Side-chain replacements in a minibinder for a GntR family regulator

The target was a GntR family transcriptional regulator from Alphaproteobacteria.

Target sequence: MNDRSKPLGSMAFEALLLALKDGKLRAGTYMSMPDLVAILGFPIAAIREATKRAEAQSLLEILPKRGVAVMDAGPEITHQCMDMRAALDKEGARRMLSREGRPKFGALLDEHFKMLRRAKQNLTPLLPDEAIAVDLSLHDALAGELKNPLLEQCYEENRNRIAVIQNSRPFLQDRIVPAMEEHLKIIEAIEAGNEAAAVAAIDVHLSQTLRWWGL

Starting minibinder sequence: MSDQTDVKLLLTGFRFFPEAKAEAKRRGIKNVSPLYEALFEYLDRMLAGEDLGEPDFVAVLRNL

Structure prediction before any mutation:
């Protein structure tokens, strides 16, 4: 049921984002405008607005009279998106460390240790999907420390691009343990007040993420 | 189990774990499952209220 307080173009954009994130619109593929109308279920005018907004975020390219080309997940764009996230991670960590008071890492720390334990027990086929959520929770928490709407917008747009890339570059079961340990080193460095260690740990996480994707 | 005491206990357990993993690698130990078992047992006991002090995960390697 449509929310009457939202313009149709915004609703179509949310549907387009979901289709990109769940793999109905795969990285590096082409989709005609009639196909988009059929898949998303919005009037063509709303779909045109949604695709213009997605193009502004580099999620796709509009091909006049031919439809859209979804962003690729090749090495160059993947490296660029992951570099951008690491830069925002580092700035979030720096701002968090400059703040007086107590950071609220308790829930994040608990979820990371729970995921580490589950991954060592190798319990379920859905574990990689759940691990993606835990992985994003640290990056989301660091982005929340940017406290600048322009930086937060950059993070959110880049988060959308990374979600498209993630459909083409799997989060492997064997990646979970090392990824959680990389995150725990970042958390430990921040809790210890050690900016240099936090920056180094974020760079290790960047390098390992790219390496596990063959880059 | 999410209060400030739990955070400090979990970080204390983790702080010493990477050294033991690095030492296992230097010794050529392939099966590090006993290190993870020791880590999880330490964390479970600390969260249950036991006063264990600092862990010595490197000592686990003497039995491998």
């Amino acid at each position: 049921m449509n929310d009457r307080s939202k313009p149709l173009g915004s609703m179509a954009f949310e549907a387009l984002l979901l289709a990109l994130k769940d793999g109905k619109l795969r990285a590096g593929t082409y989709m005609s405008m009639p196909d988009l109308v059929a898949i998303l279920g919005f009037p063509i005018a709303a779909i045109r607005e949604a695709t213009k907004r997605a193009e502004a975020q580099s999620l796709l390219e509009i091909l006049p009279k031919r439809g859209v080309a979804v962003m690729d997940a090749g090495p160059e764009i993947t490296h660029q998106c992951m570099d951008m996230r690491a830069a925002l991670d580092k700035e979030g960590a720096r701002r968090m460390l400059s703040r007086e008071g107590r950071p609220k890492f308790g829930a994040l720390l608990d979820e990371h240790f729970k995921m580490l334990r589950r991954a060592k027990q190798n319990l379920t086929p859905l574990l990689p999907d759940e691990a993606i959520a835990v992985d994003l929770s640290l990056h989301d928490a660091l982005a929340g420390e940017l406290k600048n709407p322009l930086l937060e917008q950059c993070y959110e747009e880049n988060r959308n691009r990374i979600a498209v890339i993630q459909n083409s570059r799997p989060f492997l079961q064997d990646r979970i343990v090392p990824a959680m340990e990389e995150h725990l080193k970042i958390i430990e460095a921040i809790e210890a007040g050690n900016e240099a260690a936090a920056v180094a740990a974020i760079d290790v996480h960047l390098s390992q993420t790219l390496r596990w994707w063959g880059l | 189990m999410s209060d400030q005491t739990d955070v400090k206990l979990l970080l204390t357990g983790f702080r010493f774990f990477p050294e033991a993993k690095a030492e296992a690698k230097r010794r050529g130990i392939k099966n590090v499952s006993p290190l993870y078992e020791a880590l999880f047992e330490y964390l479970d006991r600390m969260l249950a209220g036991e006063d264990l002090g600092e862990p010595d995960f490197v000592a686990v390697l003497r039995n491998l």

All structures and outcomes described here were computed, and none was measured.

The first candidate carried L10Y, in the binder's first helix, where leucine had rested against the target's Leu109 and Phe113. It came out far behind the starting design in the prediction. No reliable bound arrangement emerged, so there were no contacts to explain the loss, and the start remained the working design.

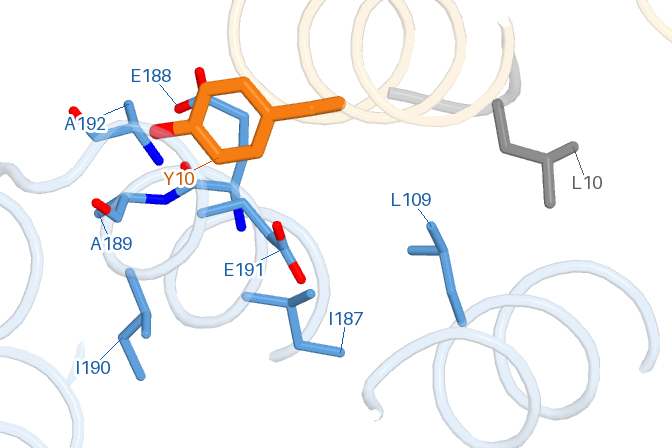
L10Y overlaid on the earlier pose near target Leu109, Glu188 and Glu191, with the old side chain gray, the new one orange and target residues blue. These views use one predicted model apiece and draw its polar contacts as dashes; the description keeps to bonds found in a majority of the models.

In the second helix, F40L replaced a ring that lay against the target's Leu116, Arg117 and Lys120. This candidate was predicted to bind far more weakly and could not be placed with confidence. Leucine may have been too small to cover the target's leucine and the hydrocarbon stems of the two basic residues.

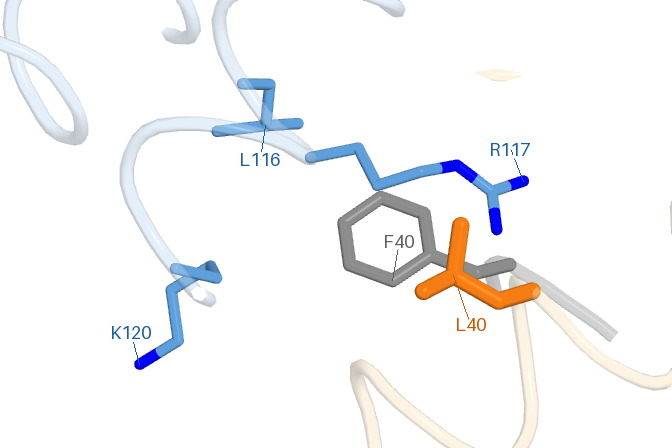
F40L overlaid on the earlier pose, with target Leu116, Arg117 and Lys120.

One turn away, Y36I removed a tyrosine that touched the target's Lys120, Val177 and Glu181 and hydrogen-bonded to that glutamate. The prediction put it far behind, with no dependable binding position. Isoleucine has neither the reach of the ring nor its hydroxyl, and either loss could have mattered.

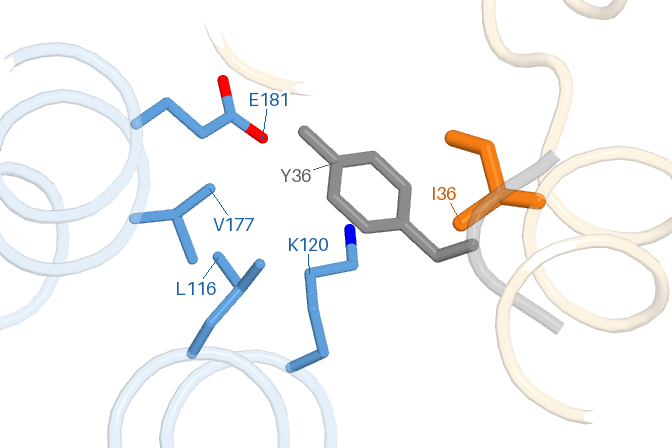
Y36I overlaid on the earlier pose, with target Lys120, Val177 and Glu181.

F40W enlarged the binder's ring beside the target's Leu116, Arg117 and Lys120. Predicted binding was much weaker, and the complex was again ill defined. With both a smaller and a larger side chain disfavored, the site probably selected for the shape of phenylalanine as well as its hydrophobicity.

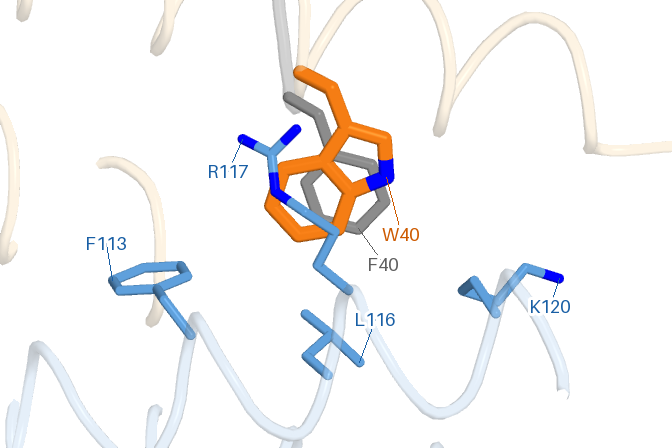
F40W overlaid on the earlier pose, with target Phe113, Leu116, Arg117 and Lys120.

D6R reversed the charge of a first-helix aspartate that had no persistent contact with the target. The candidate came out far ahead in the prediction and became the working design. Its Arg6 formed a salt bridge with the target's Asp110, while its Arg15 settled against target Glu188. A long, positive side chain likely turned a mild repulsion between two acids into an attraction.

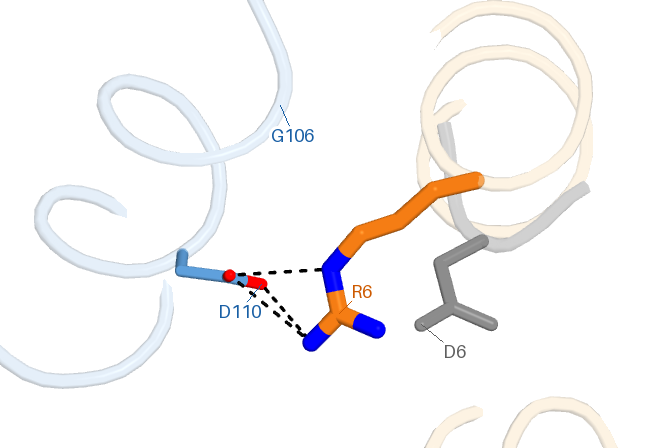
D6R, with target Gly106 and Asp110.

Further along that helix, P18M replaced a proline that also lacked a steady partner on the target. It was predicted to bind more tightly and was carried forward. Met18 of the binder lay against target Glu181, although binder Asp3 lost a hydrogen bond to the backbone of target Gly106, and binder Arg15 and Tyr36 packed less closely. The flexible methionine may have added useful surface, or removing proline may have eased the helix.

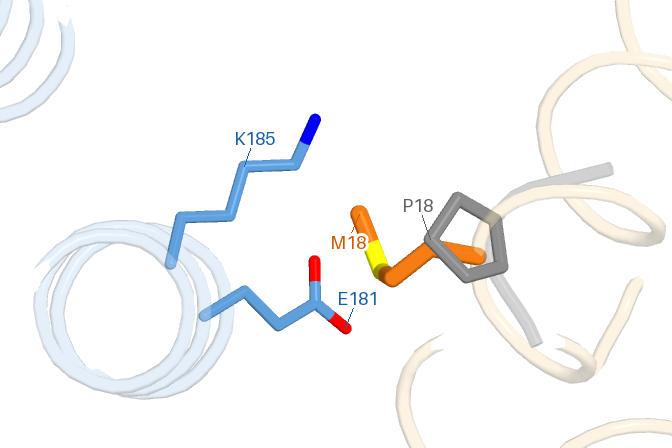
P18M, with target Glu181 and Lys185.

R15K exchanged one basic residue for another in the first helix, where arginine now only grazed the target's Glu188. The prediction was essentially unchanged, and the working design kept arginine. Lysine made the same marginal contact, suggesting that little depended on the form of the positive group.

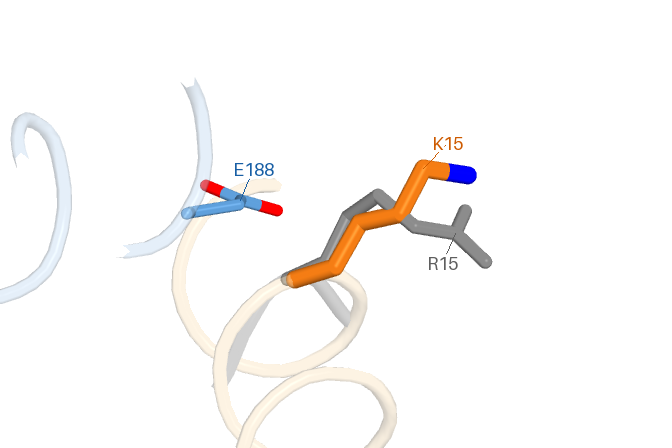
R15K, with target Glu188.

R6E+F14Y altered two first-helix residues: the arginine paired with target Asp110, and a phenylalanine nestled among target Phe113, Glu181, Leu184 and Lys185. The pair came out behind in the prediction and was dropped. The new glutamate found no steady partner, and the tyrosine retained only target Phe113 and Leu184, with packing both gained and lost elsewhere. Breaking the salt bridge and crowding a hydroxyl into a snug site were both plausible costs, but they could not be separated.

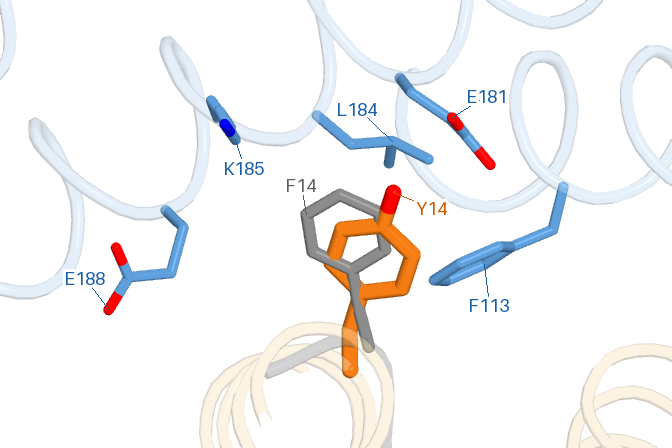
F14Y, with target Phe113, Glu181, Leu184 and Lys185.

Near the start of the first helix, Q4K replaced a glutamine that leaned on Arg102 in a target loop. Predicted binding stayed about the same, so glutamine remained. Lysine made no lasting contact, perhaps because like charges kept apart, and the lost packing appeared to be worth little.

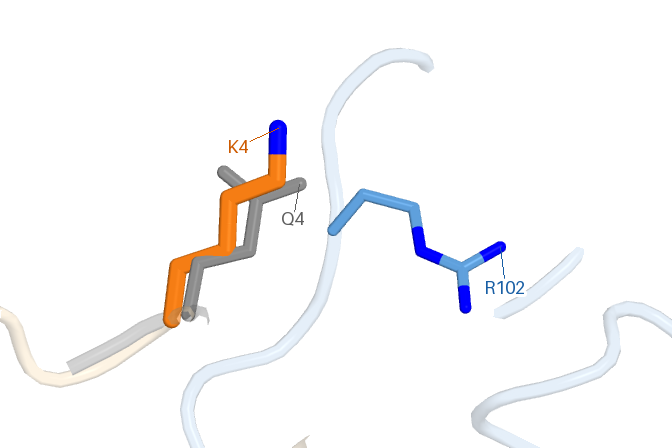
Q4K, with target Arg102.

F14R put a charged side chain where the binder's phenylalanine met target Phe113, Glu181, Leu184 and Lys185. This candidate fell far behind in the prediction and yielded no trustworthy complex. Despite the acids nearby, the site probably needed a nonpolar ring against the target's phenylalanine and leucine, where burying a charge would be costly.

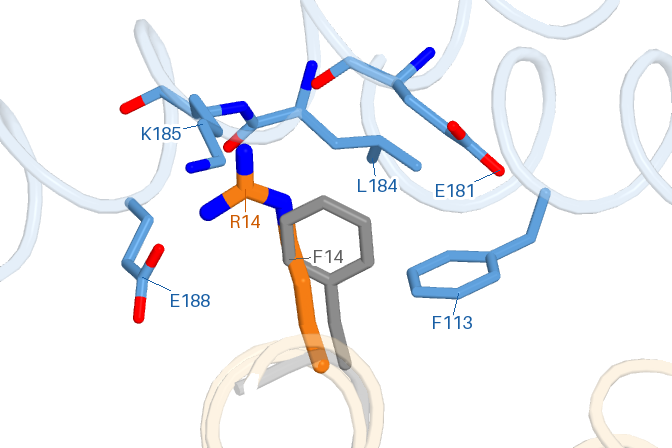
F14R overlaid on the earlier pose, with target Phe113, Glu181, Leu184 and Lys185.

N31D+L43I changed a loop asparagine with no regular target contact and a second-helix leucine that touched target Phe113. The candidate finished about level in the prediction and was not retained. The aspartate stayed unengaged, isoleucine kept the leucine's contact, and binder Phe40 gained packing against target Lys120. Either aliphatic side chain seemed adequate beside the target's ring.

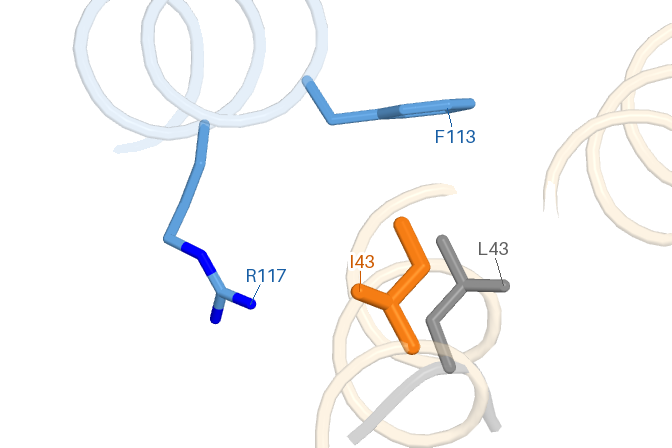
L43I, with target Phe113 and Arg117.

L10Y+S33D placed one replacement in each of the two helices. The leucine had packed against target Leu109 and Phe113, while the serine had only brushed target Lys120. This candidate was predicted to bind more tightly and became the working design. Its Tyr10 kept both of the leucine's partners and added packing and a hydrogen bond to target Asp110, and its Asp33 formed a salt bridge with target Lys120. The binder's Asp3 and Val7 also engaged the target from Lys104 to Gly106, while its Met18 left target Glu181.

L10Y alone had come out far behind in the starting design, but here the binder also carried Arg6, Met18 and Asp33. The added salt bridges may have secured an arrangement that accommodated tyrosine, though neither new replacement could be credited separately.

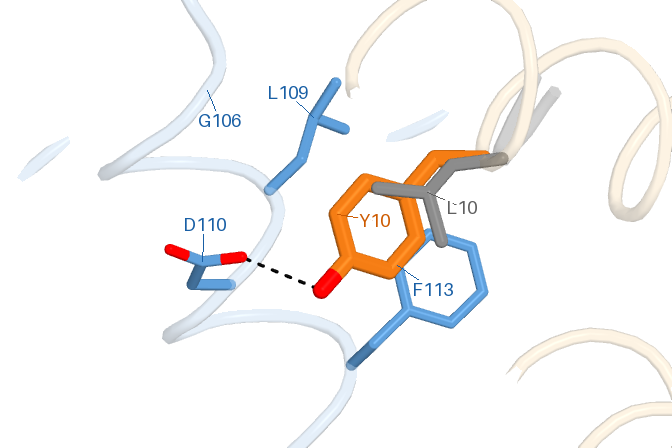
L10Y, with target Gly106, Leu109, Asp110 and Phe113.

Y10L+Y36E removed two binder tyrosines. The first had contacted target Leu109, Asp110 and Phe113, and the second had lain against target Lys120 and Val177 while hydrogen-bonding to Glu181. Weaker binding was predicted, and both tyrosines stayed. Leucine held the two hydrophobic partners, but glutamate touched only target Lys120. Both tyrosine hydrogen bonds disappeared, as did contacts with target Lys104 to Gly106, despite some new packing elsewhere. An acid near target Glu181 may have added repulsion, although its share of the loss was unknown.

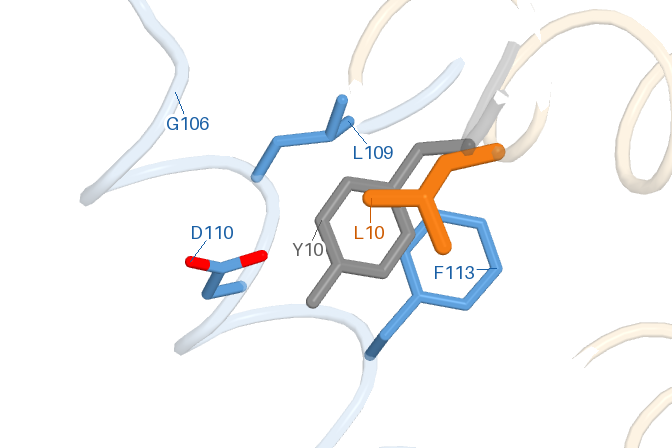
Y10L, with target Gly106, Leu109, Asp110 and Phe113.

Q4E put a negative charge in place of the binder glutamine resting on target Arg102. The prediction hardly moved, and the working design stood. Glutamate packed against the arginine without forming a salt bridge. Since neither charge made a difference here, the position probably contributed little.

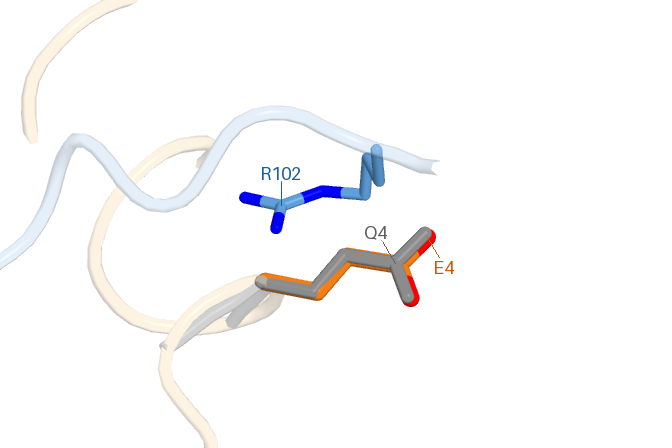
Q4E, with target Arg102.

L43V shortened the second-helix leucine that met target Phe113. It came out neither ahead nor behind in the prediction and was not adopted. Valine still reached the ring, and binder Leu39 joined it there, possibly compensating for the smaller side chain.

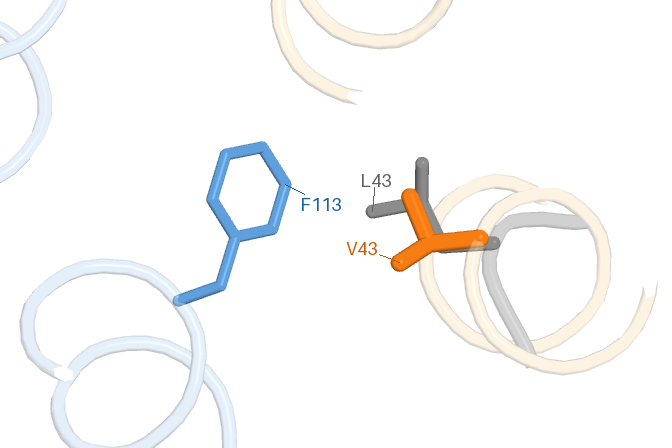
L43V, with target Phe113.

The best design overall was the one produced by L10Y+S33D, which differed from the start by D6R+L10Y+P18M+S33D. It was predicted to bind far more tightly than the starting design, through a confidently modelled interface.

Final sequence: MSDQTRVKLYLTGFRFFMEAKAEAKRRGIKNVDPLYEALFEYLDRMLAGEDLGEPDFVAVLRNL

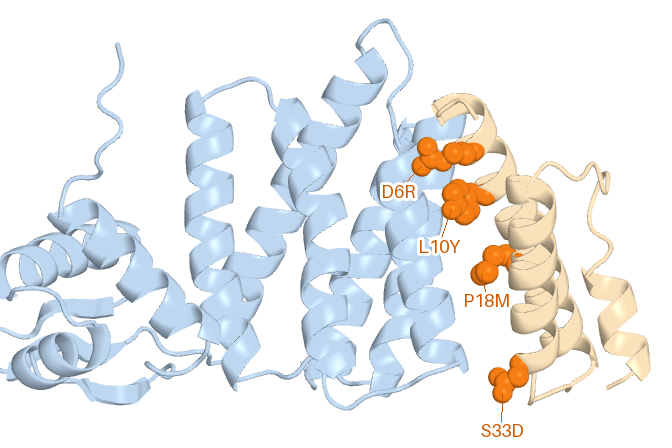
The whole final complex, with the target pale blue, the binder pale orange and the side chains that differ from the start as orange spheres.

The predictions favored a hydrophobic center spread over two binder helices. On the first, Val7, Tyr10 and Leu11 gathered around target Leu109, and Phe14 covered target Leu184. On the second, Phe40 lay against target Leu116, and Tyr36 combined packing with a hydrogen bond to target Glu181. Around this center they favored complementary charges, most clearly binder Arg6 opposite target Asp110. Binder Asp33, facing target Lys120, was favored together with Tyr10, and Met18 was preferred to proline even though its contact did not persist. The binder's Lys21 and Asp44 paired with target Glu181 and Arg117, respectively, but were never varied.

Binder position 43 accepted leucine, isoleucine or valine, and positions 4 and 15 tolerated the replacements tried. The predictions argued against resizing the binder's Phe40, giving up its Tyr36, putting a charge in place of its Phe14, or presenting an acid to target Asp110 from position 6. They supported tyrosine at binder position 10 only in the company of the other retained replacements.